# Side-chain substitutions in a minibinder against a Coat F domain protein

The target is a Coat F domain-containing protein from Eubacteriales, possibly a single domain of it. Its binding site is mostly helical, mixing aliphatic and aromatic side chains with polar and charged ones.

Target sequence: MQLNEIETKKVLDQGMLTRSVIETETAMKKCQLYNEMAKDPAVKGFFKEQAKALDDVVGHFKRGIVELQ

Starting minibinder, 92 residues: NEPLSKETKDQFDALIARIEAGTLSSEELKAVVEQIKELLEGLDPNDLDVVQEVAKINKALVNFAFEHIGKGNYRTGFTATRGAIEIAEFFF

Predicted structure:
Amino acid sequence: MQLNEIETKKVLDQGMLTRSVIETETAMKKCQLYNEMAKDPAVKGFFKEQAKALDDVVGHFKRGIVELQ
Amino acid sequence: NEPLSKETKDQFDALIARIEAGTLSSEELKAVVEQIKELLEGLDPNDLDVVQEVAKINKALVNFAFEHIGKGNYRTGFTATRGAIEIAEFFF
């Protein structure tokens, strides 16, 4: 594997991670709103858990950014 | 507003098992997400059994995302994360 290929992958991964954090944080915040707006208790519970899960995924993407620095 | 049939539940559970195996490619995962959306058409979003199946799908996709992100497969991890979001927004 040549040095340029390794560096190219790192740059692409950094871009993907940054985009993933932004898009996942946005979705997490939308799920918090959907939790507040939903009337059915089961649907409210679903969005509460999905928002929590997406926040955890954001953290995992952010750890990936740190590891690539 | 149809109740969740055993046949439809079995189809969801088969797709969930494929996600849980953790071996789907990014393209295969997109196809599975579309199949899940097709199965959800016409089902009652307030039916507890249906909401429980969607919650299982969400958990499977999030776990899939965690595993792939941890391995450095960031595109595939993001595809699974987006799939979970798309299913929820499509159905609810």

All structures and binding effects described here are computed, not measured. Each design is made from and compared with the reference, the best design so far, initially the starting sequence. Substitutions are always in the binder.

## Thr81→Asn

Thr81, in binder helix 4, rests against target Val57. With asparagine, predicted affinity falls. Asn81 hydrogen-bonds to target Thr24 and touches Val57 and Phe61, but burying an amide may cost more than the bond repays.

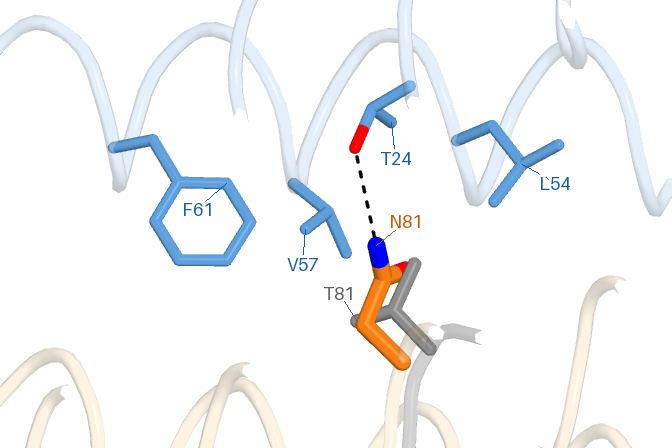
Thr81→Asn near target Thr24, Val57 and Phe61, with the old side chain gray, the new orange and target residues blue. In every panel, a dashed line is a polar contact in that particular model; the description keeps to bonds found in a majority of the models.

## Ile69→Leu and Ala84→Leu

Ile69, in helix 3, contacts target His60 and Phe61, while the Ala84 backbone in helix 4 hydrogen-bonds to target Gln50. The calculation strongly disfavors this pair. No reliable binding arrangement emerges, so contacts cannot say which leucine is responsible.

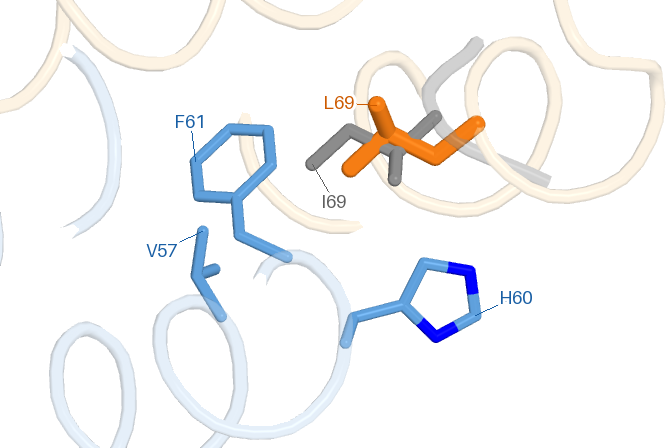
Ile69→Leu beside target Val57, His60 and Phe61.

## Phe92→Asn

The binder's terminal Phe92 lies against target Val43, Phe46 and Phe47. Asparagine is predicted to be beneficial, and this design becomes the reference. Asn92 touches and hydrogen-bonds to target Tyr34, while binder Phe91 takes over the vacated hydrophobic patch. Covering both places probably explains the gain.

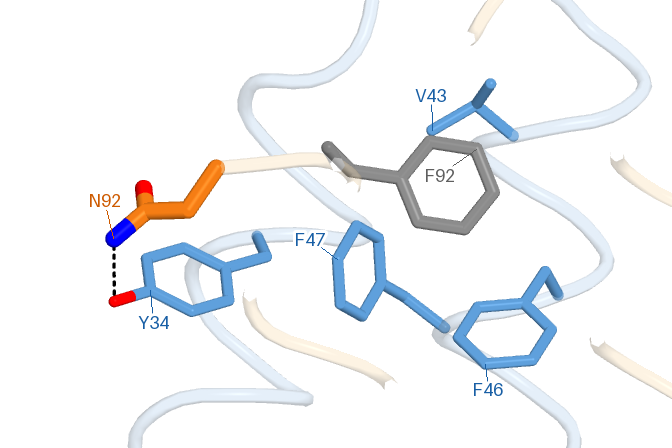
Phe92→Asn with target Tyr34, Val43, Phe46 and Phe47.

## Val51→Met

Val51, in helix 3, touches target Ala42. Methionine comes out far behind in the prediction. It also reaches target Val43, but binder Asn46, Asn58 and Phe91 each lose a contact, suggesting that the long chain unsettles the surrounding fit.

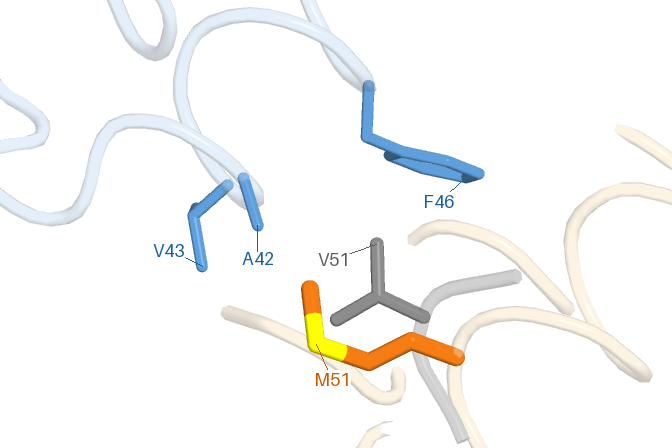
Val51→Met near target Ala42, Val43 and Phe46.

## Pro45→Ile and Phe66→His

Loop residue Pro45 grazes target Val43, and Phe66 in helix 3 covers target Asp56, Val57 and His60. Predicted affinity falls sharply. Ile45 makes no lasting contact, and His66 keeps only His60. Either a loosened loop or reduced hydrophobic packing could be responsible.

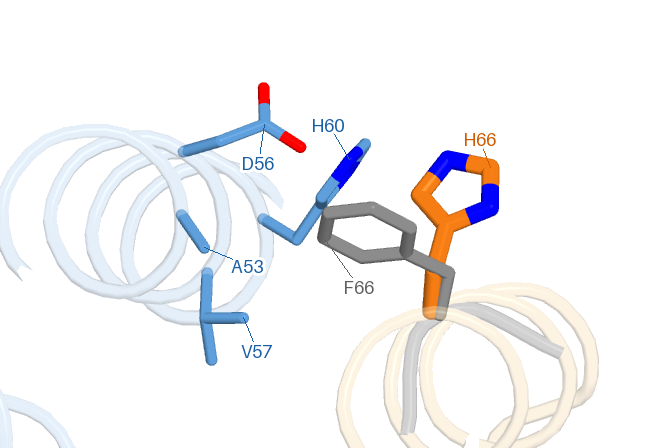
Phe66→His beside target Asp56, Val57 and His60.

## Arg82→Lys and Asn92→Phe

Arg82, in helix 4, forms a salt bridge with target Glu23 near target Arg19, and Asn92 bonds to target Tyr34. By the model, this design is less likely to bind. Lys82 loses the bridge but remains near the like charge, while Phe92 returns to its former patch. Both plausibly contribute.

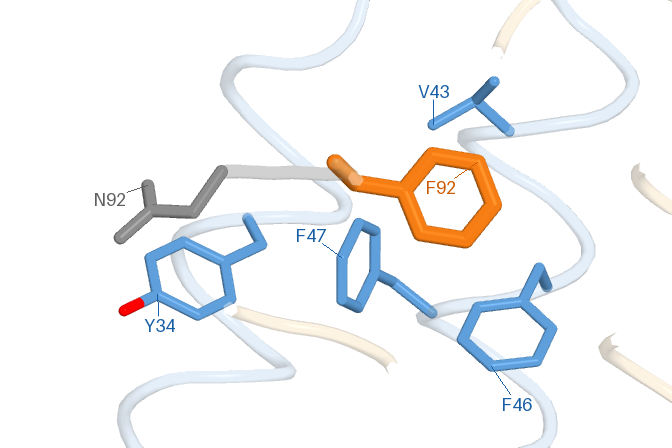
Asn92→Phe with target Tyr34, Val43, Phe46 and Phe47.

## Val51→Ile

Val51 contacts target Ala42 in the reference. Isoleucine is predicted to be neutral, so valine stays. Like methionine, it adds target Val43 at the expense of other contacts, but binder Phe91 keeps its own hold on Val43. A compact, branched chain seems easier to accommodate.

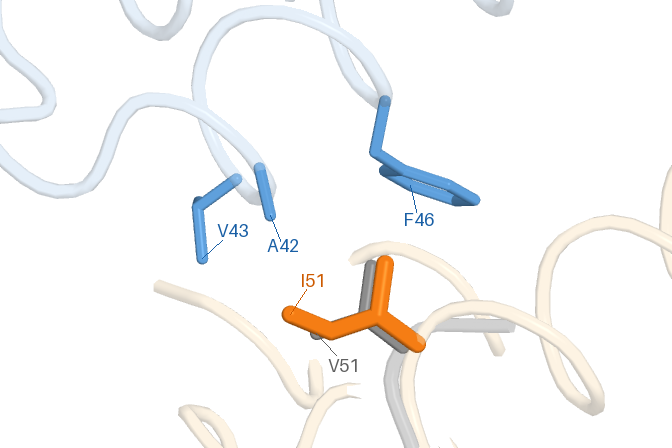
Val51→Ile near target Ala42, Val43 and Phe46.

## Tyr74→Gln and Phe78→His

In helix 4, Tyr74 meets target Asp13, Leu17 and Gly64, and Phe78 spans target Met16, Arg19, Ser20, Glu23 and Phe61. The model finds this design much less likely to bind. It cannot place the binder with confidence, perhaps because the more polar replacements offer too little hydrophobic surface.

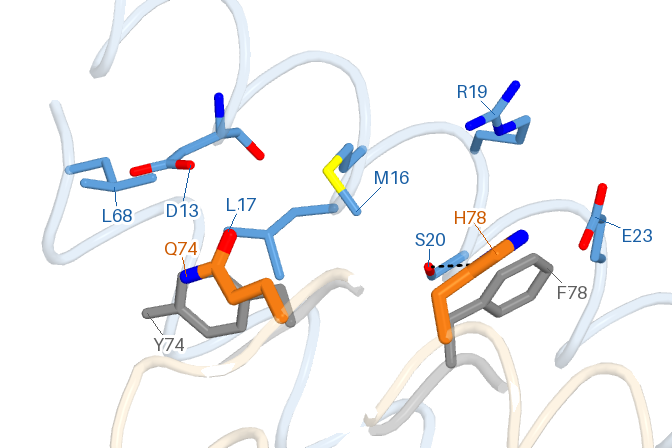
Tyr74→Gln and Phe78→His with target Asp13, Met16, Leu17 and Ser20.

## Asn92→Val

Asn92 both touches and hydrogen-bonds to target Tyr34. Predicted affinity rises with valine, which enters the reference. Val92 still lies against Tyr34, and binder Phe66 regains a backbone hydrogen bond to target His60. Nonpolar contact with the tyrosine apparently serves better than hydrogen bonding.

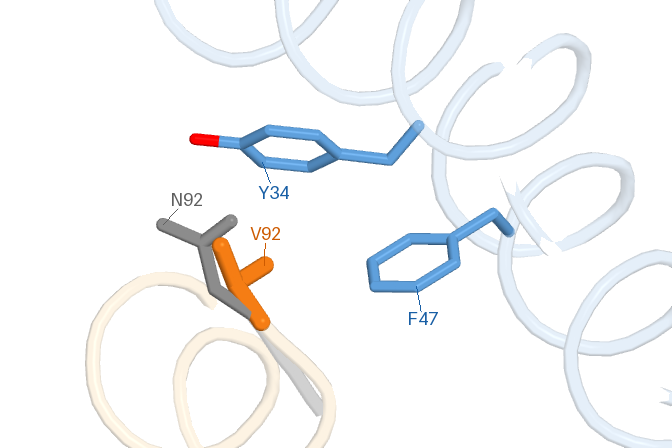
Asn92→Val beside target Tyr34 and Phe47.

## Phe66→Ile and Phe78→Ala

Phe66 covers target Asp56, Val57 and His60, while Phe78 covers target Met16, Ser20, Glu23 and Phe61. The pair is favored by the calculation, and both are carried forward. Ile66 retains packing against Val57 and His60, whereas Ala78 only brushes Ser20 and Phe61. Elsewhere, binder Asn58 recovers contact with target Phe46, and a hydrogen bond to target Gln50 passes from Asn58 to the Ala84 backbone. Smaller side chains may let the helices settle better, but neither substitution can be credited alone.

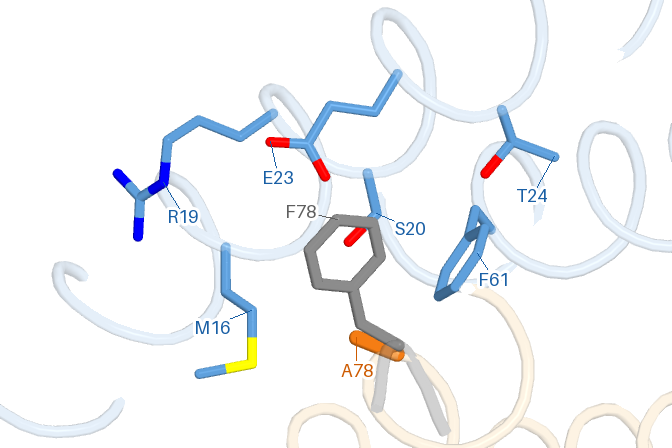
Phe78→Ala with target Met16, Ser20, Glu23 and Phe61.

## Ile69→Val

Ile69 sits against target His60 and Phe61. Predicted affinity holds steady, leaving the reference unchanged. Valine reaches both partners, so the extra carbon appears dispensable.

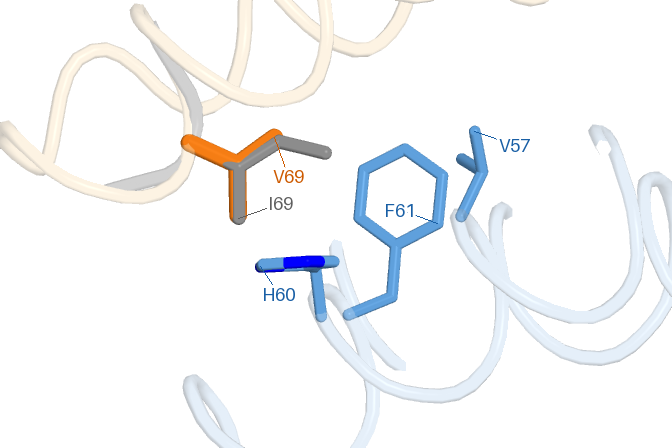
Ile69→Val near target Val57, His60 and Phe61.

## Ile66→Thr

Ile66 contacts target Val57 and His60. Threonine comes out about level in the prediction and is not kept. It retains only His60, suggesting that contact with Val57 from this position adds little.

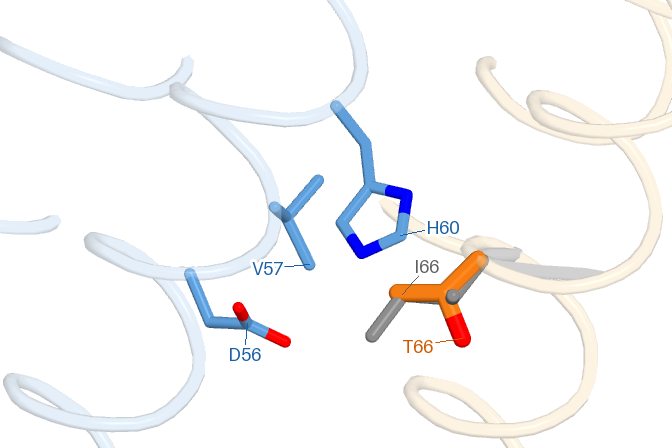
Ile66→Thr beside target Asp56, Val57 and His60.

## Asn46→Glu and Arg82→His

Loop residue Asn46 touches target Asp40, and Arg82 pairs with target Glu23. The calculation shows no clear preference, so the reference stands. Glu46 puts a like charge beside Asp40, His82 scarcely reaches Glu23, and binder Val62 gains target Val57. These contacts do not readily explain why the poorer charge pairing is tolerated.

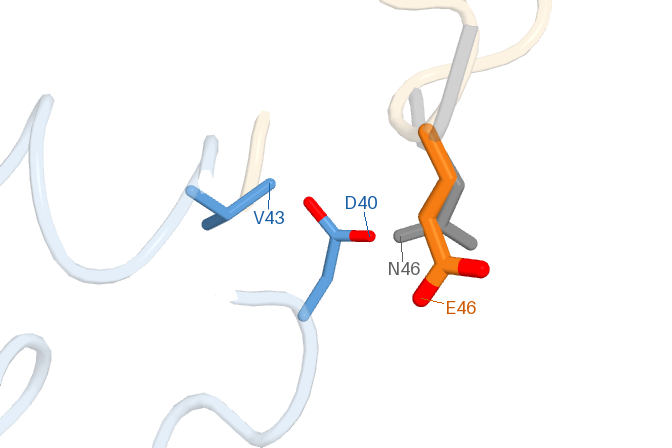
Asn46→Glu with target Asp40 and Val43.

## Arg75→Tyr

Arg75, in helix 4, leans on target Met16. The substitution is predicted to be neutral and is not retained. Tyrosine touches the same methionine, its ring probably standing in for arginine's aliphatic stem.

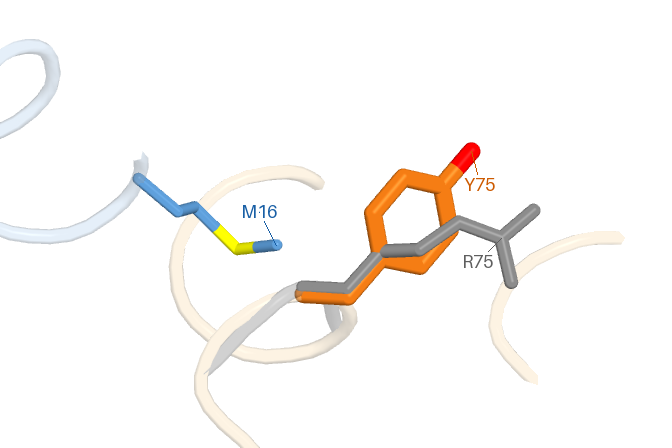
Arg75→Tyr beside target Met16.

## Asn46→Lys

Asn46 lies against target Asp40. With lysine, binding is about as likely by the model, and asparagine stays. Lys46 touches Asp40 without forming a salt bridge, which may be why the opposite charge brings nothing.

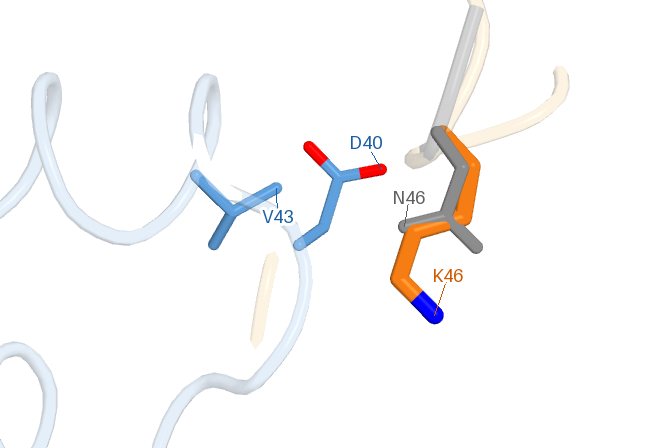
Asn46→Lys near target Asp40 and Val43.

## Val51→Ile and Ile57→Ala

Val51 touches target Ala42, while binder Ile57, also in helix 3, has no stable target contact. Predicted affinity hardly moves, and neither substitution is kept. Ile51 again adds target Val43 and Ala57 remains out of contact, consistent with the earlier tolerance of isoleucine.

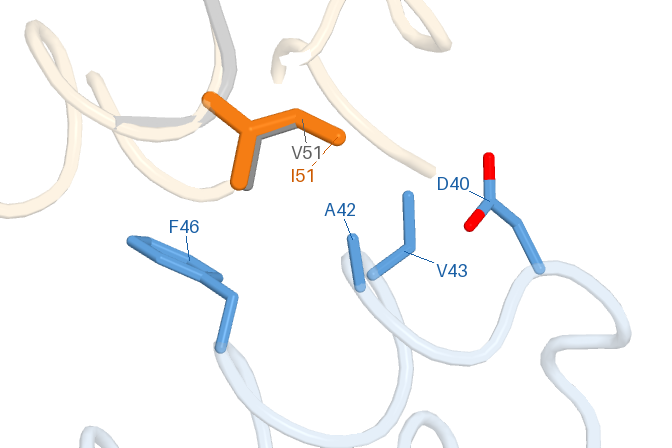
Val51→Ile with target Asp40, Ala42, Val43 and Phe46.

## Ser26→Asp and Val62→Ile

Ser26, in helix 2, makes no persistent target contact, and Val62, in helix 3, meets target Ala53. The prediction is roughly a tie, so the reference remains. Asp26 finds no partner, while Ile62 extends to target Val57. Additional contact evidently need not raise predicted affinity.

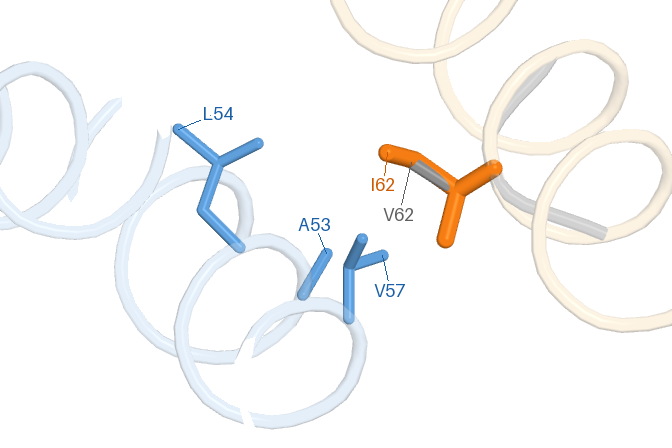
Val62→Ile beside target Ala53, Leu54 and Val57.

## Ala84→Tyr

Ala84 hydrogen-bonds through its backbone to target Gln50. Tyrosine is predicted to be strongly deleterious. Tyr84 bonds to Gln50 and presses against it and target Ala53 and Leu54, but binder Val51 loses target Ala42, and binder Asn58 loses packing against target Phe46 and Gln50. The ring probably displaces helix 3. Bulk here could also explain the earlier design containing Leu84.

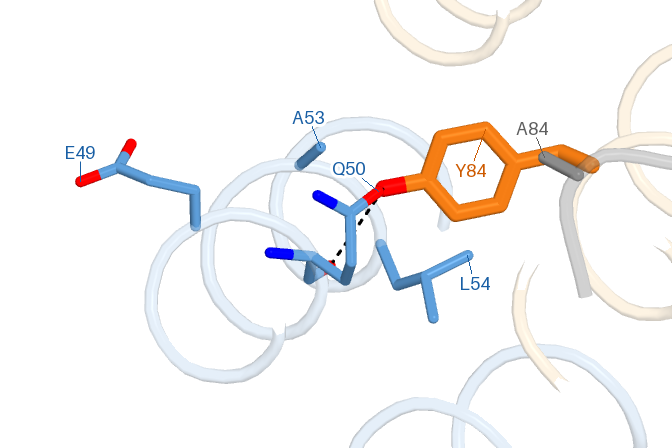
Ala84→Tyr with target Gln50, Ala53 and Leu54.

## What the predictions favor for this target

The best design overall carries Phe66→Ile, Phe78→Ala and Phe92→Val relative to the start. It comes out far ahead of the start in the prediction, with a confidently modelled interface.

Final sequence: NEPLSKETKDQFDALIARIEAGTLSSEELKAVVEQIKELLEGLDPNDLDVVQEVAKINKALVNFAIEHIGKGNYRTGATATRGAIEIAEFFV

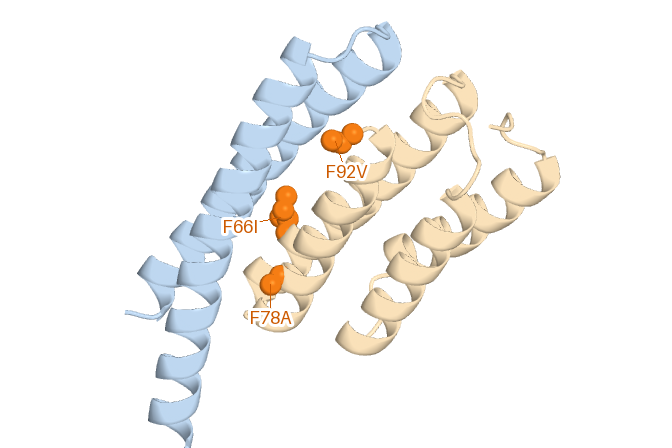
The final complex, with the target pale blue, the binder pale orange and side chains that differ from the start as orange spheres.

The predictions favor a largely hydrophobic face on binder helices 3 and 4. Binder Val54, Ala55, Asn58, Ala88 and Phe91 gather around target Phe46, and binder Ile85 meets target Ala27 and Leu54, although none of these positions is varied. At binder position 92, valine against target Tyr34 does best, leaving the neighboring aromatic patch to Phe91.

Elsewhere on the binder, the calculation prefers compact residues: alanine at 84, threonine over asparagine at 81, and isoleucine at 66 together with alanine at 78. It accepts threonine at 66, and valine or isoleucine at 51, 62 and 69. Tyr74 seems worth keeping, though its replacement is never tested alone. Positions 46 and 75 tolerate changes of charge, and evidence for the Arg82 salt bridge is mixed.

The predictions argue against methionine at 51, bulk at 84, and the pairs Ile45 with His66 and Gln74 with His78. They appear to reward side chains that preserve their neighbors' fit more than those that simply add contacts.